# Shaping a nanobody against a Paracoccus DUF6950 domain

The site on this DUF6950 domain-containing protein from Paracoccus poses a problem of mixed chemistry. Nonpolar helical side chains lie close to aspartates and arginines, so a binder has to cover the greasy surface without leaving neighbouring charges buried and unpaired. All structures and effects described here come from computation and scoring of the interface, not from experiment.

Target: MADRLGAFVEATASRPWDWATDNCTFWVADWALMRWGADFAARYRDRCRSEADAAALTAGGLVALVEPEIALPRKDAPAEGDIGVIEFRGRQVSAIWSGSHWLIRTPRGVAMVRARAIAIWGD

Starting nanobody: QVQLQESGGGLVQPGGSLRLSCAASGSISSISYAGWYRQAPGKQREPVAISLGSGVTIYAEPVKGRFTISRDNAQNKVYLQMNSLKPEDTAVYYCWLVPPGERERSWGQGTQVTVSS

The predicted pose of the binder on its target:
Amino acid sequence: MADRLGAFVEATASRPWDWATDNCTFWVADWALMRWGADFAARYRDRCRSEADAAALTAGGLVALVEPEIALPRKDAPAEGDIGVIEFRGRQVSAIWSGSHWLIRTPRGVAMVRARAIAIWGD
Amino acid sequence: QVQLQESGGGLVQPGGSLRLSCAASGSISSISYAGWYRQAPGKQREPVAISLGSGVTIYAEPVKGRFTISRDNAQNKVYLQMNSLKPEDTAVYYCWLVPPGERERSWGQGTQVTVSS
């Protein structure tokens, strides 16, 4: 079976950062759409073009923003390809579980991090 | 409400090419995401290609290098160019898309592709 997470990361990791298209949350939402067929960021994509827009959208917390849009079950532990919100450097960040680390989209590309998961979703 | 209709399927010899088209109609002004799935007899539906909102395209490993997804957002059409076809590519091909602001995929009814020597 093809490694769908690997193919996704390879195709997306070198794209330039863009608050409207290629940021940490929309990157994870693209994966979720590819994996499970539903875009949990659909309502927000046209409302975010800058860091200030992102800050305004997430002012009440990233989990609070995205959880109502995610139809997947909440989980206590991730499996490869599951999505989550982690705490990283004092911020809530959307992430994809690689099987061993959380993957996050940063301005420099995709980073592998160990961090506490605030919420985990998957099937 | 969006309705999708695939076309361009048929019978082709190994090594041949086909171009599938998917036309969207109904309450739709543009396309955010689009893709193709296929289902071979007795198997589960599997992904073939996806075109993300950013313009990134991703392909299943068995078709990489042989298939190309494209789309025309102005005409609300999605295409799959299939080259170097193999018997293993025999399946019903389904297009899907997501309009801007919509959460879930809308699906077509499928078009049969048969690759037989």

Numbering is sequential along each chain and follows no antibody scheme. The target's helices present F8, A11, L33 and M34 beside the charged D30 and R45, while its loops supply R15, T21, G37 and D39. Each mutant is built on the working design, the best so far, and compared with it. Mutations always refer to the binder.

## V56Y+I58V

In CDR2, V56 rests against target A11 and R15, and I58 against target F8, A11 and M34. Predicted binding is reduced. The mutant has no reliable pose, so crowding at 56 and lost nonpolar contact at 58 are only possibilities.

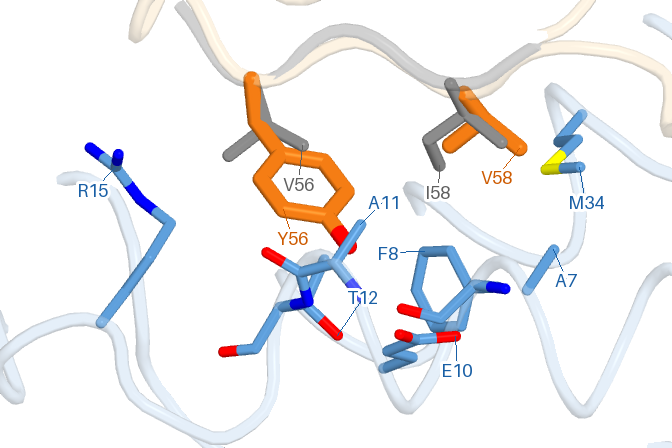
V56Y+I58V overlaid on the earlier pose near target F8, A11, R15 and M34, with old side chains gray, new ones orange and target residues blue. Here and below, any dashes link polar atoms that lie close in one sampled model; the text follows the consensus of the predictions, so the two can differ.

## Y33W+V56S

Y33 in CDR1 hydrogen-bonds to target D30 and R45 and touches target L33, while V56 covers target A11 and R15. The modelled interaction gets weaker, with no dependable placement. Tryptophan may be too bulky, or serine too small and polar.

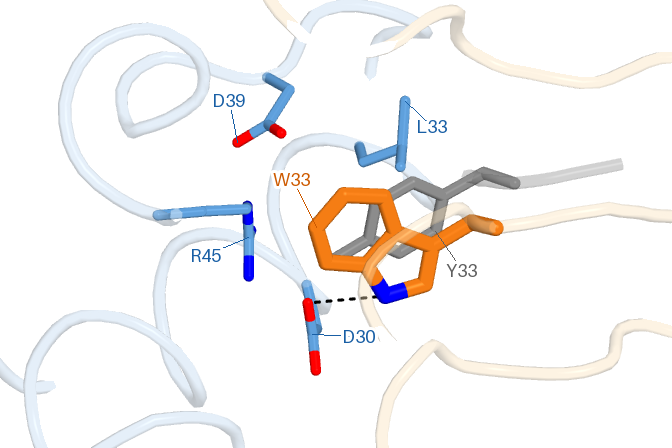
Y33W beside target D30, L33, D39 and R45.

## I58A+E102Q

I58 sits on the target's nonpolar patch, whereas E102 in CDR3 only grazes target A42. This mutant is inferior by the score. Its pose is uncertain, but removing most of the isoleucine is the likelier cost.

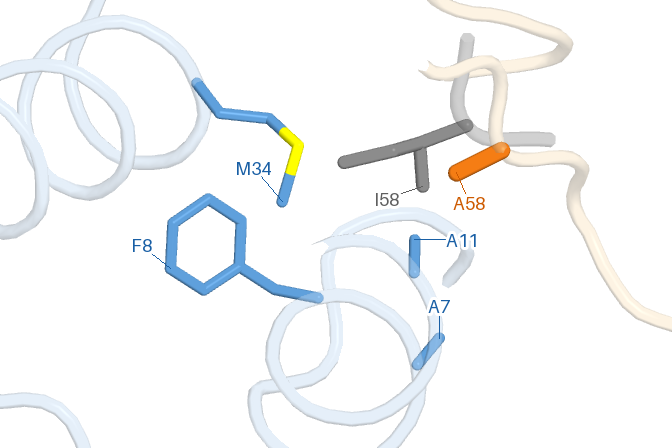
I58A near target F8, A11 and M34.

## S54G+G101A

The backbone of S54 in CDR2 hydrogen-bonds to target R15, and G101 in CDR3 hardly reaches target A42. Computed binding goes down, and no trustworthy complex emerges. Adding or removing a glycine could alter either loop's shape.

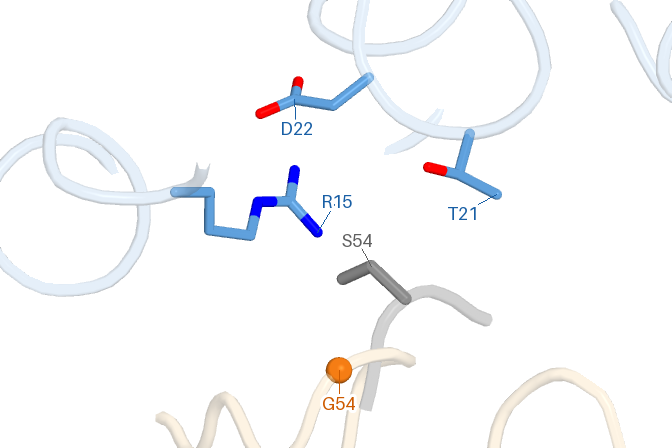
S54G near target R15, T21 and D22.

## Y33I+G101M

These mutations replace Y33, the partner of target D30 and R45, and the peripheral G101. Predicted binding is weaker, and the pose is unresolved. Isoleucine cannot hydrogen-bond through its side chain to those charges, though the methionine may also matter.

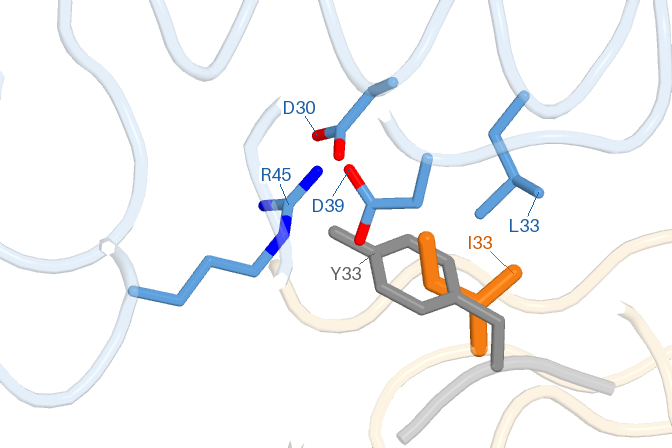
Y33I among target D30, L33, D39 and R45.

## G53Y+E104R

G53 in CDR2 makes no consistent contact, and E104 in CDR3 just brushes target G37 and A38. The modelled interaction gets much stronger, and this mutant becomes the working design.

Y53 lies against target T21 and R45, and R104 against target A38. Elsewhere, binder Y33, L52 and W96 gain contact with target D39, F8 and L33, respectively. The ring plausibly fills vacant space, and arginine may suit the acidic surroundings better than glutamate. Neither mutation is tested alone, so the credit is shared.

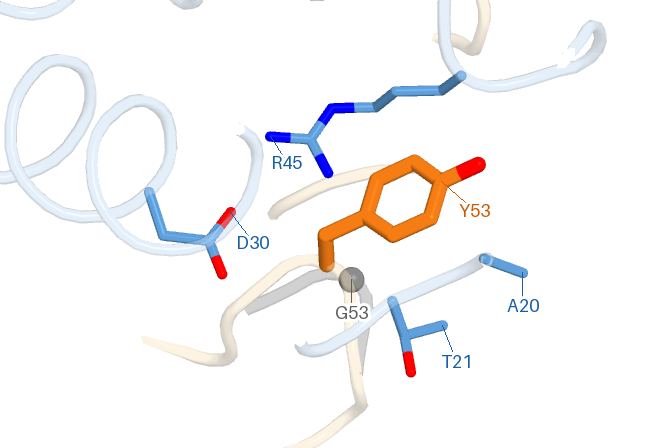
G53Y near target A20, T21, D30 and R45.

## Y33H

Y33 now hydrogen-bonds to target D30 and R45 and lies against target D30, L33 and D39. With histidine, predicted binding is improved, and the mutation joins the working design.

H33 gives up the old hydrogen bonds for one to target D39, while still touching target L33. Binder S54 regains its backbone bond to target R15, V56 moves from target A11 to T12, and the new L52 and W96 contacts disappear. A compact polar ring probably fits the spot beside the aspartate better.

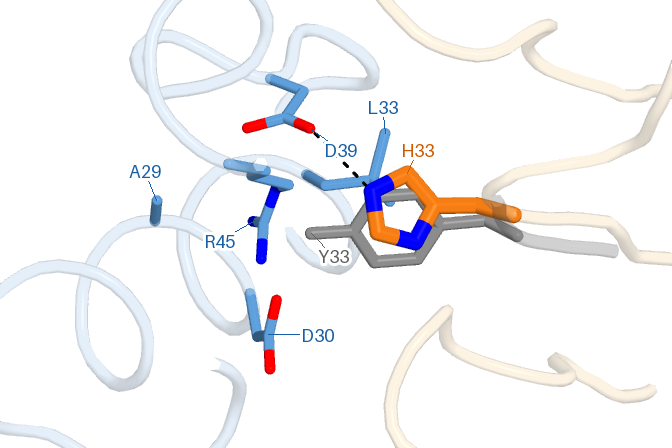
Y33H near target D30, L33, D39 and R45.

## Y53F+S54K

Y53 leans on target T21 and R45, while S54 touches target T21 and bonds to target R15. Computed binding goes down sharply, leaving no credible pose. Lysine could be repelled by that arginine, or the tyrosine hydroxyl may be missed.

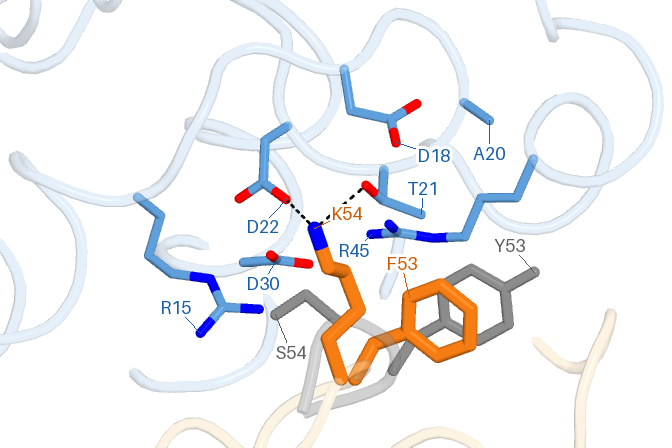
Y53F+S54K near target R15, T21, D30 and R45.

## L52T+I58V

L52 in CDR2 contacts target D30, and I58 covers target F8, A11 and M34. The mutant is far inferior by the score.

T52 scarcely reaches target D30, and V58 touches target A7 and M34 but leaves F8 and A11. Binder H33 also loses packing against target D39. Shorter side chains probably leave gaps that a new salt bridge, from binder K64 to target E10, cannot offset.

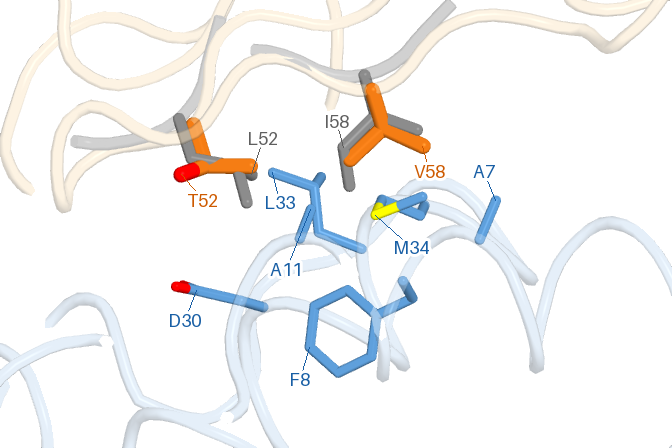
L52T+I58V near target F8, A11, D30 and M34.

## S54E+G101A

S54 engages target R15 and T21, while G101 skims target A42. Predicted binding is greatly reduced.

E54 forms no salt bridge with target R15 and hardly touches it, and A101 has no steady partner. Binder H33 swaps target D39 for a hydrogen bond to target D30, which also bonds to Y53 and loses L52. This suggests a shifted, less favorable pose.

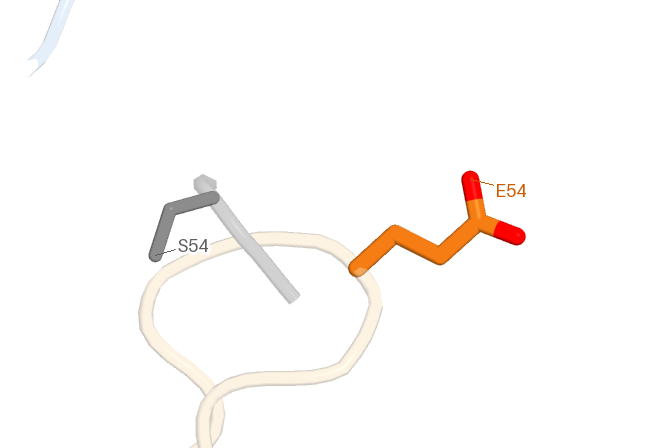
S54E with the old binder overlaid on the new pose, where no target residue is near enough to draw.

## R104G+R105G

In CDR3, R104 now only grazes target G37, while R105 rests on it. The modelled interaction gets much weaker.

Both glycines make only glancing contact with target G37, and H33 loses packing against target D39. Target E10 gains a salt bridge with binder K64 but also lies near the like-charged binder E61. A floppier loop and lost positive charge may both contribute.

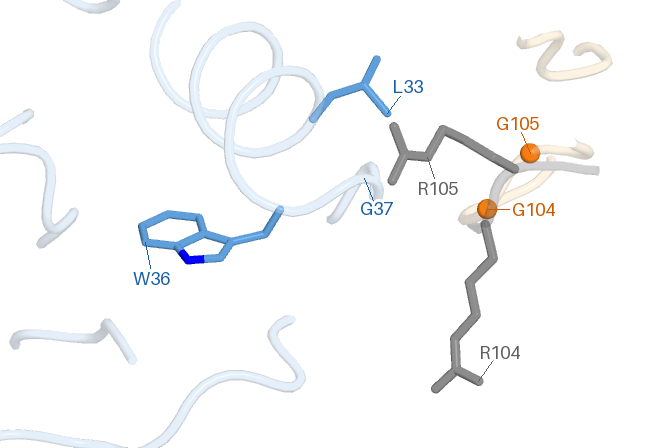
R104G+R105G near target L33, W36 and G37.

## S54M+T57L

S54 holds its backbone bond to target R15, and T57 in CDR2 lies at the edge of target A11. Predicted binding is much weaker.

M54 still touches target T21 but loses the bond, while L57 adds no real contact. Although L52 recovers target F8, the longer residue at 54 may displace the backbone.

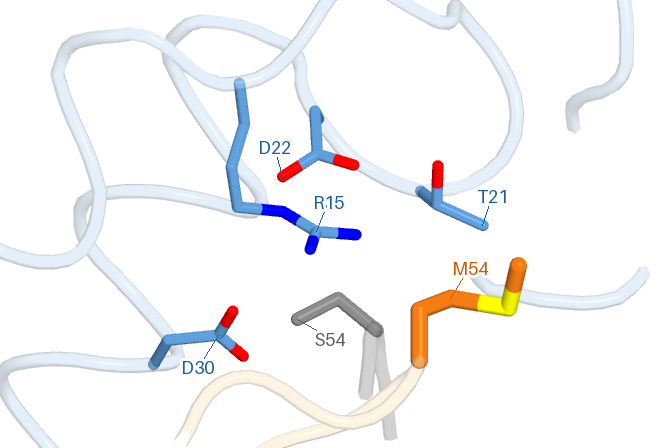
S54M near target R15, T21, D22 and D30.

## H33K

H33 touches target L33 and hydrogen-bonds to target D39. With lysine, computed binding goes down steeply, and no pose is reliable. Positive charge near the aspartates is apparently not enough, and histidine's shape probably matters.

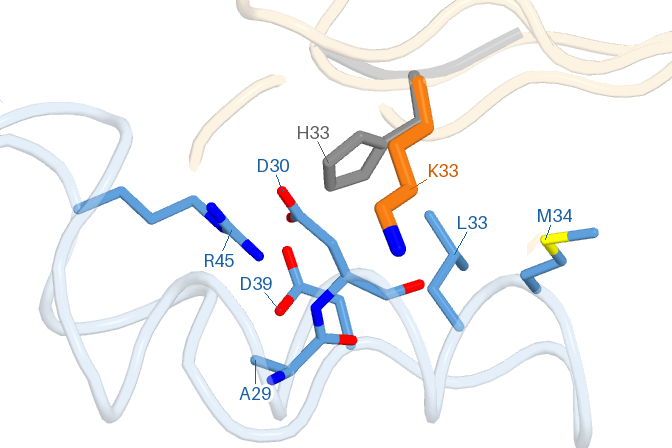
H33K overlaid on the earlier pose near target D30, L33, D39 and R45.

## H33L+V98I

H33 pairs with target D39, and V98 in CDR3 lightly touches target L33. By the score, this mutant is markedly inferior. It has no settled pose, but leucine cannot supply histidine's hydrogen bond, and the larger isoleucine may add crowding.

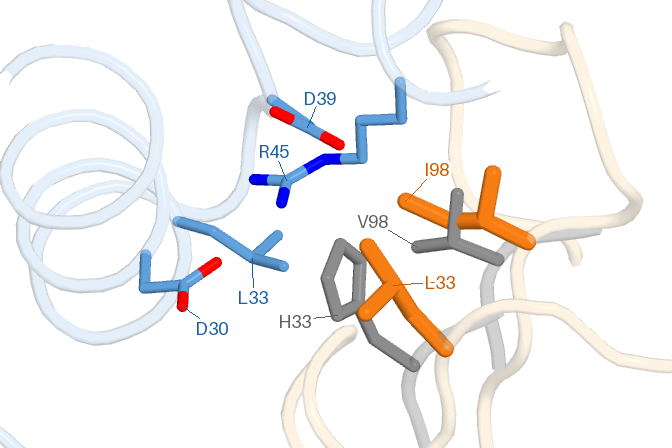
H33L+V98I near target D30, L33, D39 and R45.

## L52G

L52 lies against target D30. Predicted binding is strongly reduced, and the binder cannot be placed with confidence. This single mutation suggests that leucine fills needed space or steadies the loop carrying Y53.

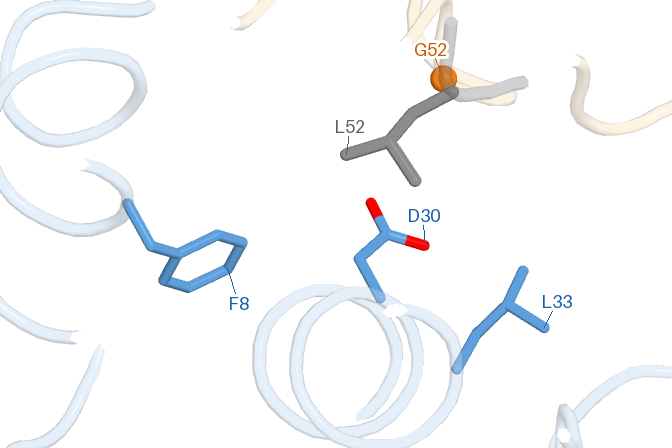
L52G near target F8, D30 and L33.

## Y53W+I58L

Y53 contacts target T21 and R45, and I58 contacts target F8, A11 and M34. The modelled interaction gets weaker. Both replacements keep those partners, and W53 adds target A20, so the contacts do not explain the decline.

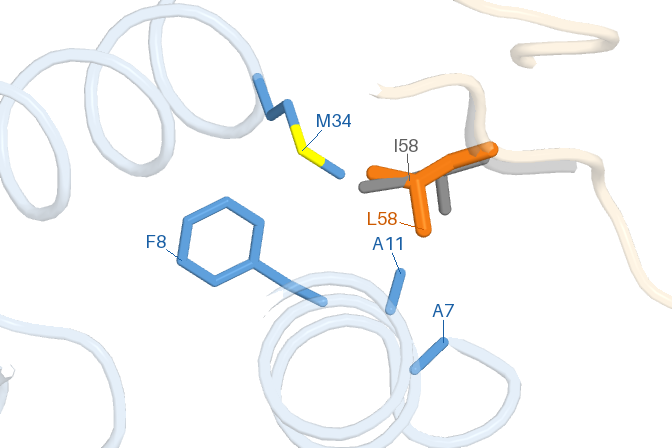
I58L near target F8, A11 and M34.

## E102S+R105E

E102 is marginally in touch with target D39 and A42, while R105 lies on target G37. Computed binding goes down substantially, without a dependable pose. Moving negative charge to 105 may be unfavorable, though the serine's effect cannot be separated.

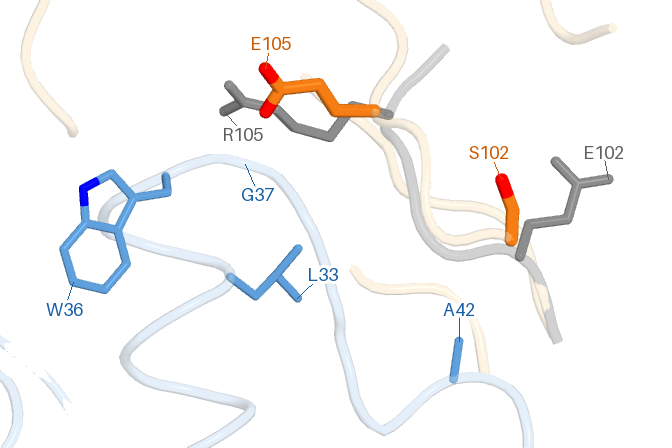
E102S+R105E near target L33, G37 and A42.

## I58A+E102Y

I58 spans the nonpolar patch, and E102 skirts target D39 and A42. Predicted binding is far weaker.

A58 retains only a faint contact with target M34, and Y102 remains peripheral. Binder R103 loses its hydrogen bond to the backbone of target E69 and approaches the like-charged target R43. Uncovering the patch is probably a major cost.

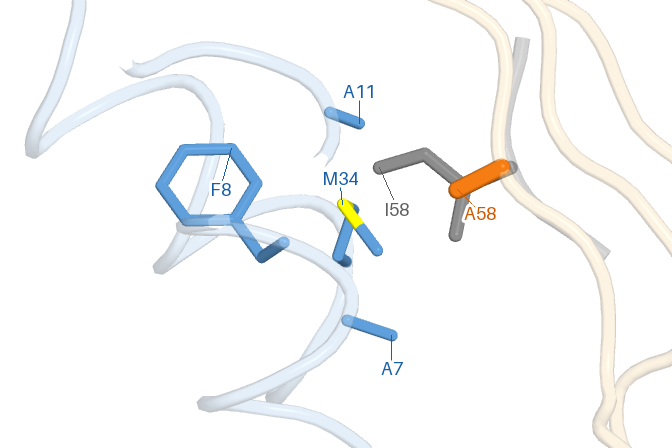
I58A beside target A7, F8, A11 and M34.

## The resulting design

The best design carries Y33H+G53Y+E104R. It is far superior to the start by the score, and its predicted interface is confident.

Final nanobody: QVQLQESGGGLVQPGGSLRLSCAASGSISSISHAGWYRQAPGKQREPVAISLYSGVTIYAEPVKGRFTISRDNAQNKVYLQMNSLKPEDTAVYYCWLVPPGERRRSWGQGTQVTVSS

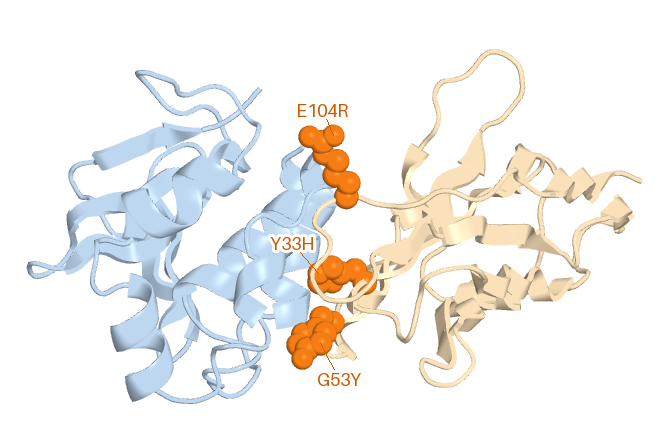
The whole final complex, with the target pale blue, the binder pale orange and side chains that differ from the start as orange spheres.

## What the predictions favor

The predictions favor nonpolar cover for target F8, A11 and M34, provided by binder I58, with I50 also on M34. Every mutant replacing I58 fares worse, though each carries a second mutation. Between target L33 and D39, histidine is the preferred residue at binder position 33, ahead of tyrosine and lysine in direct comparisons.

In CDR2, the models favor leucine at 52 against target D30, tyrosine at 53 against target T21 and R45, and valine at 56 against target T12 and R15. Serine at 54 accommodates a backbone bond to target R15. In CDR3, R103 bonds to the backbones of target D39 and E69, R105 covers target G37, and R104 is worth retaining despite its light contact.

The changes to avoid, on these predictions, are shrinking 52 or 58, placing long side chains at 54, and removing the arginines at 104 and 105. Much of this evidence comes from paired mutations, so the preferences at 33 and 52 are the most directly supported.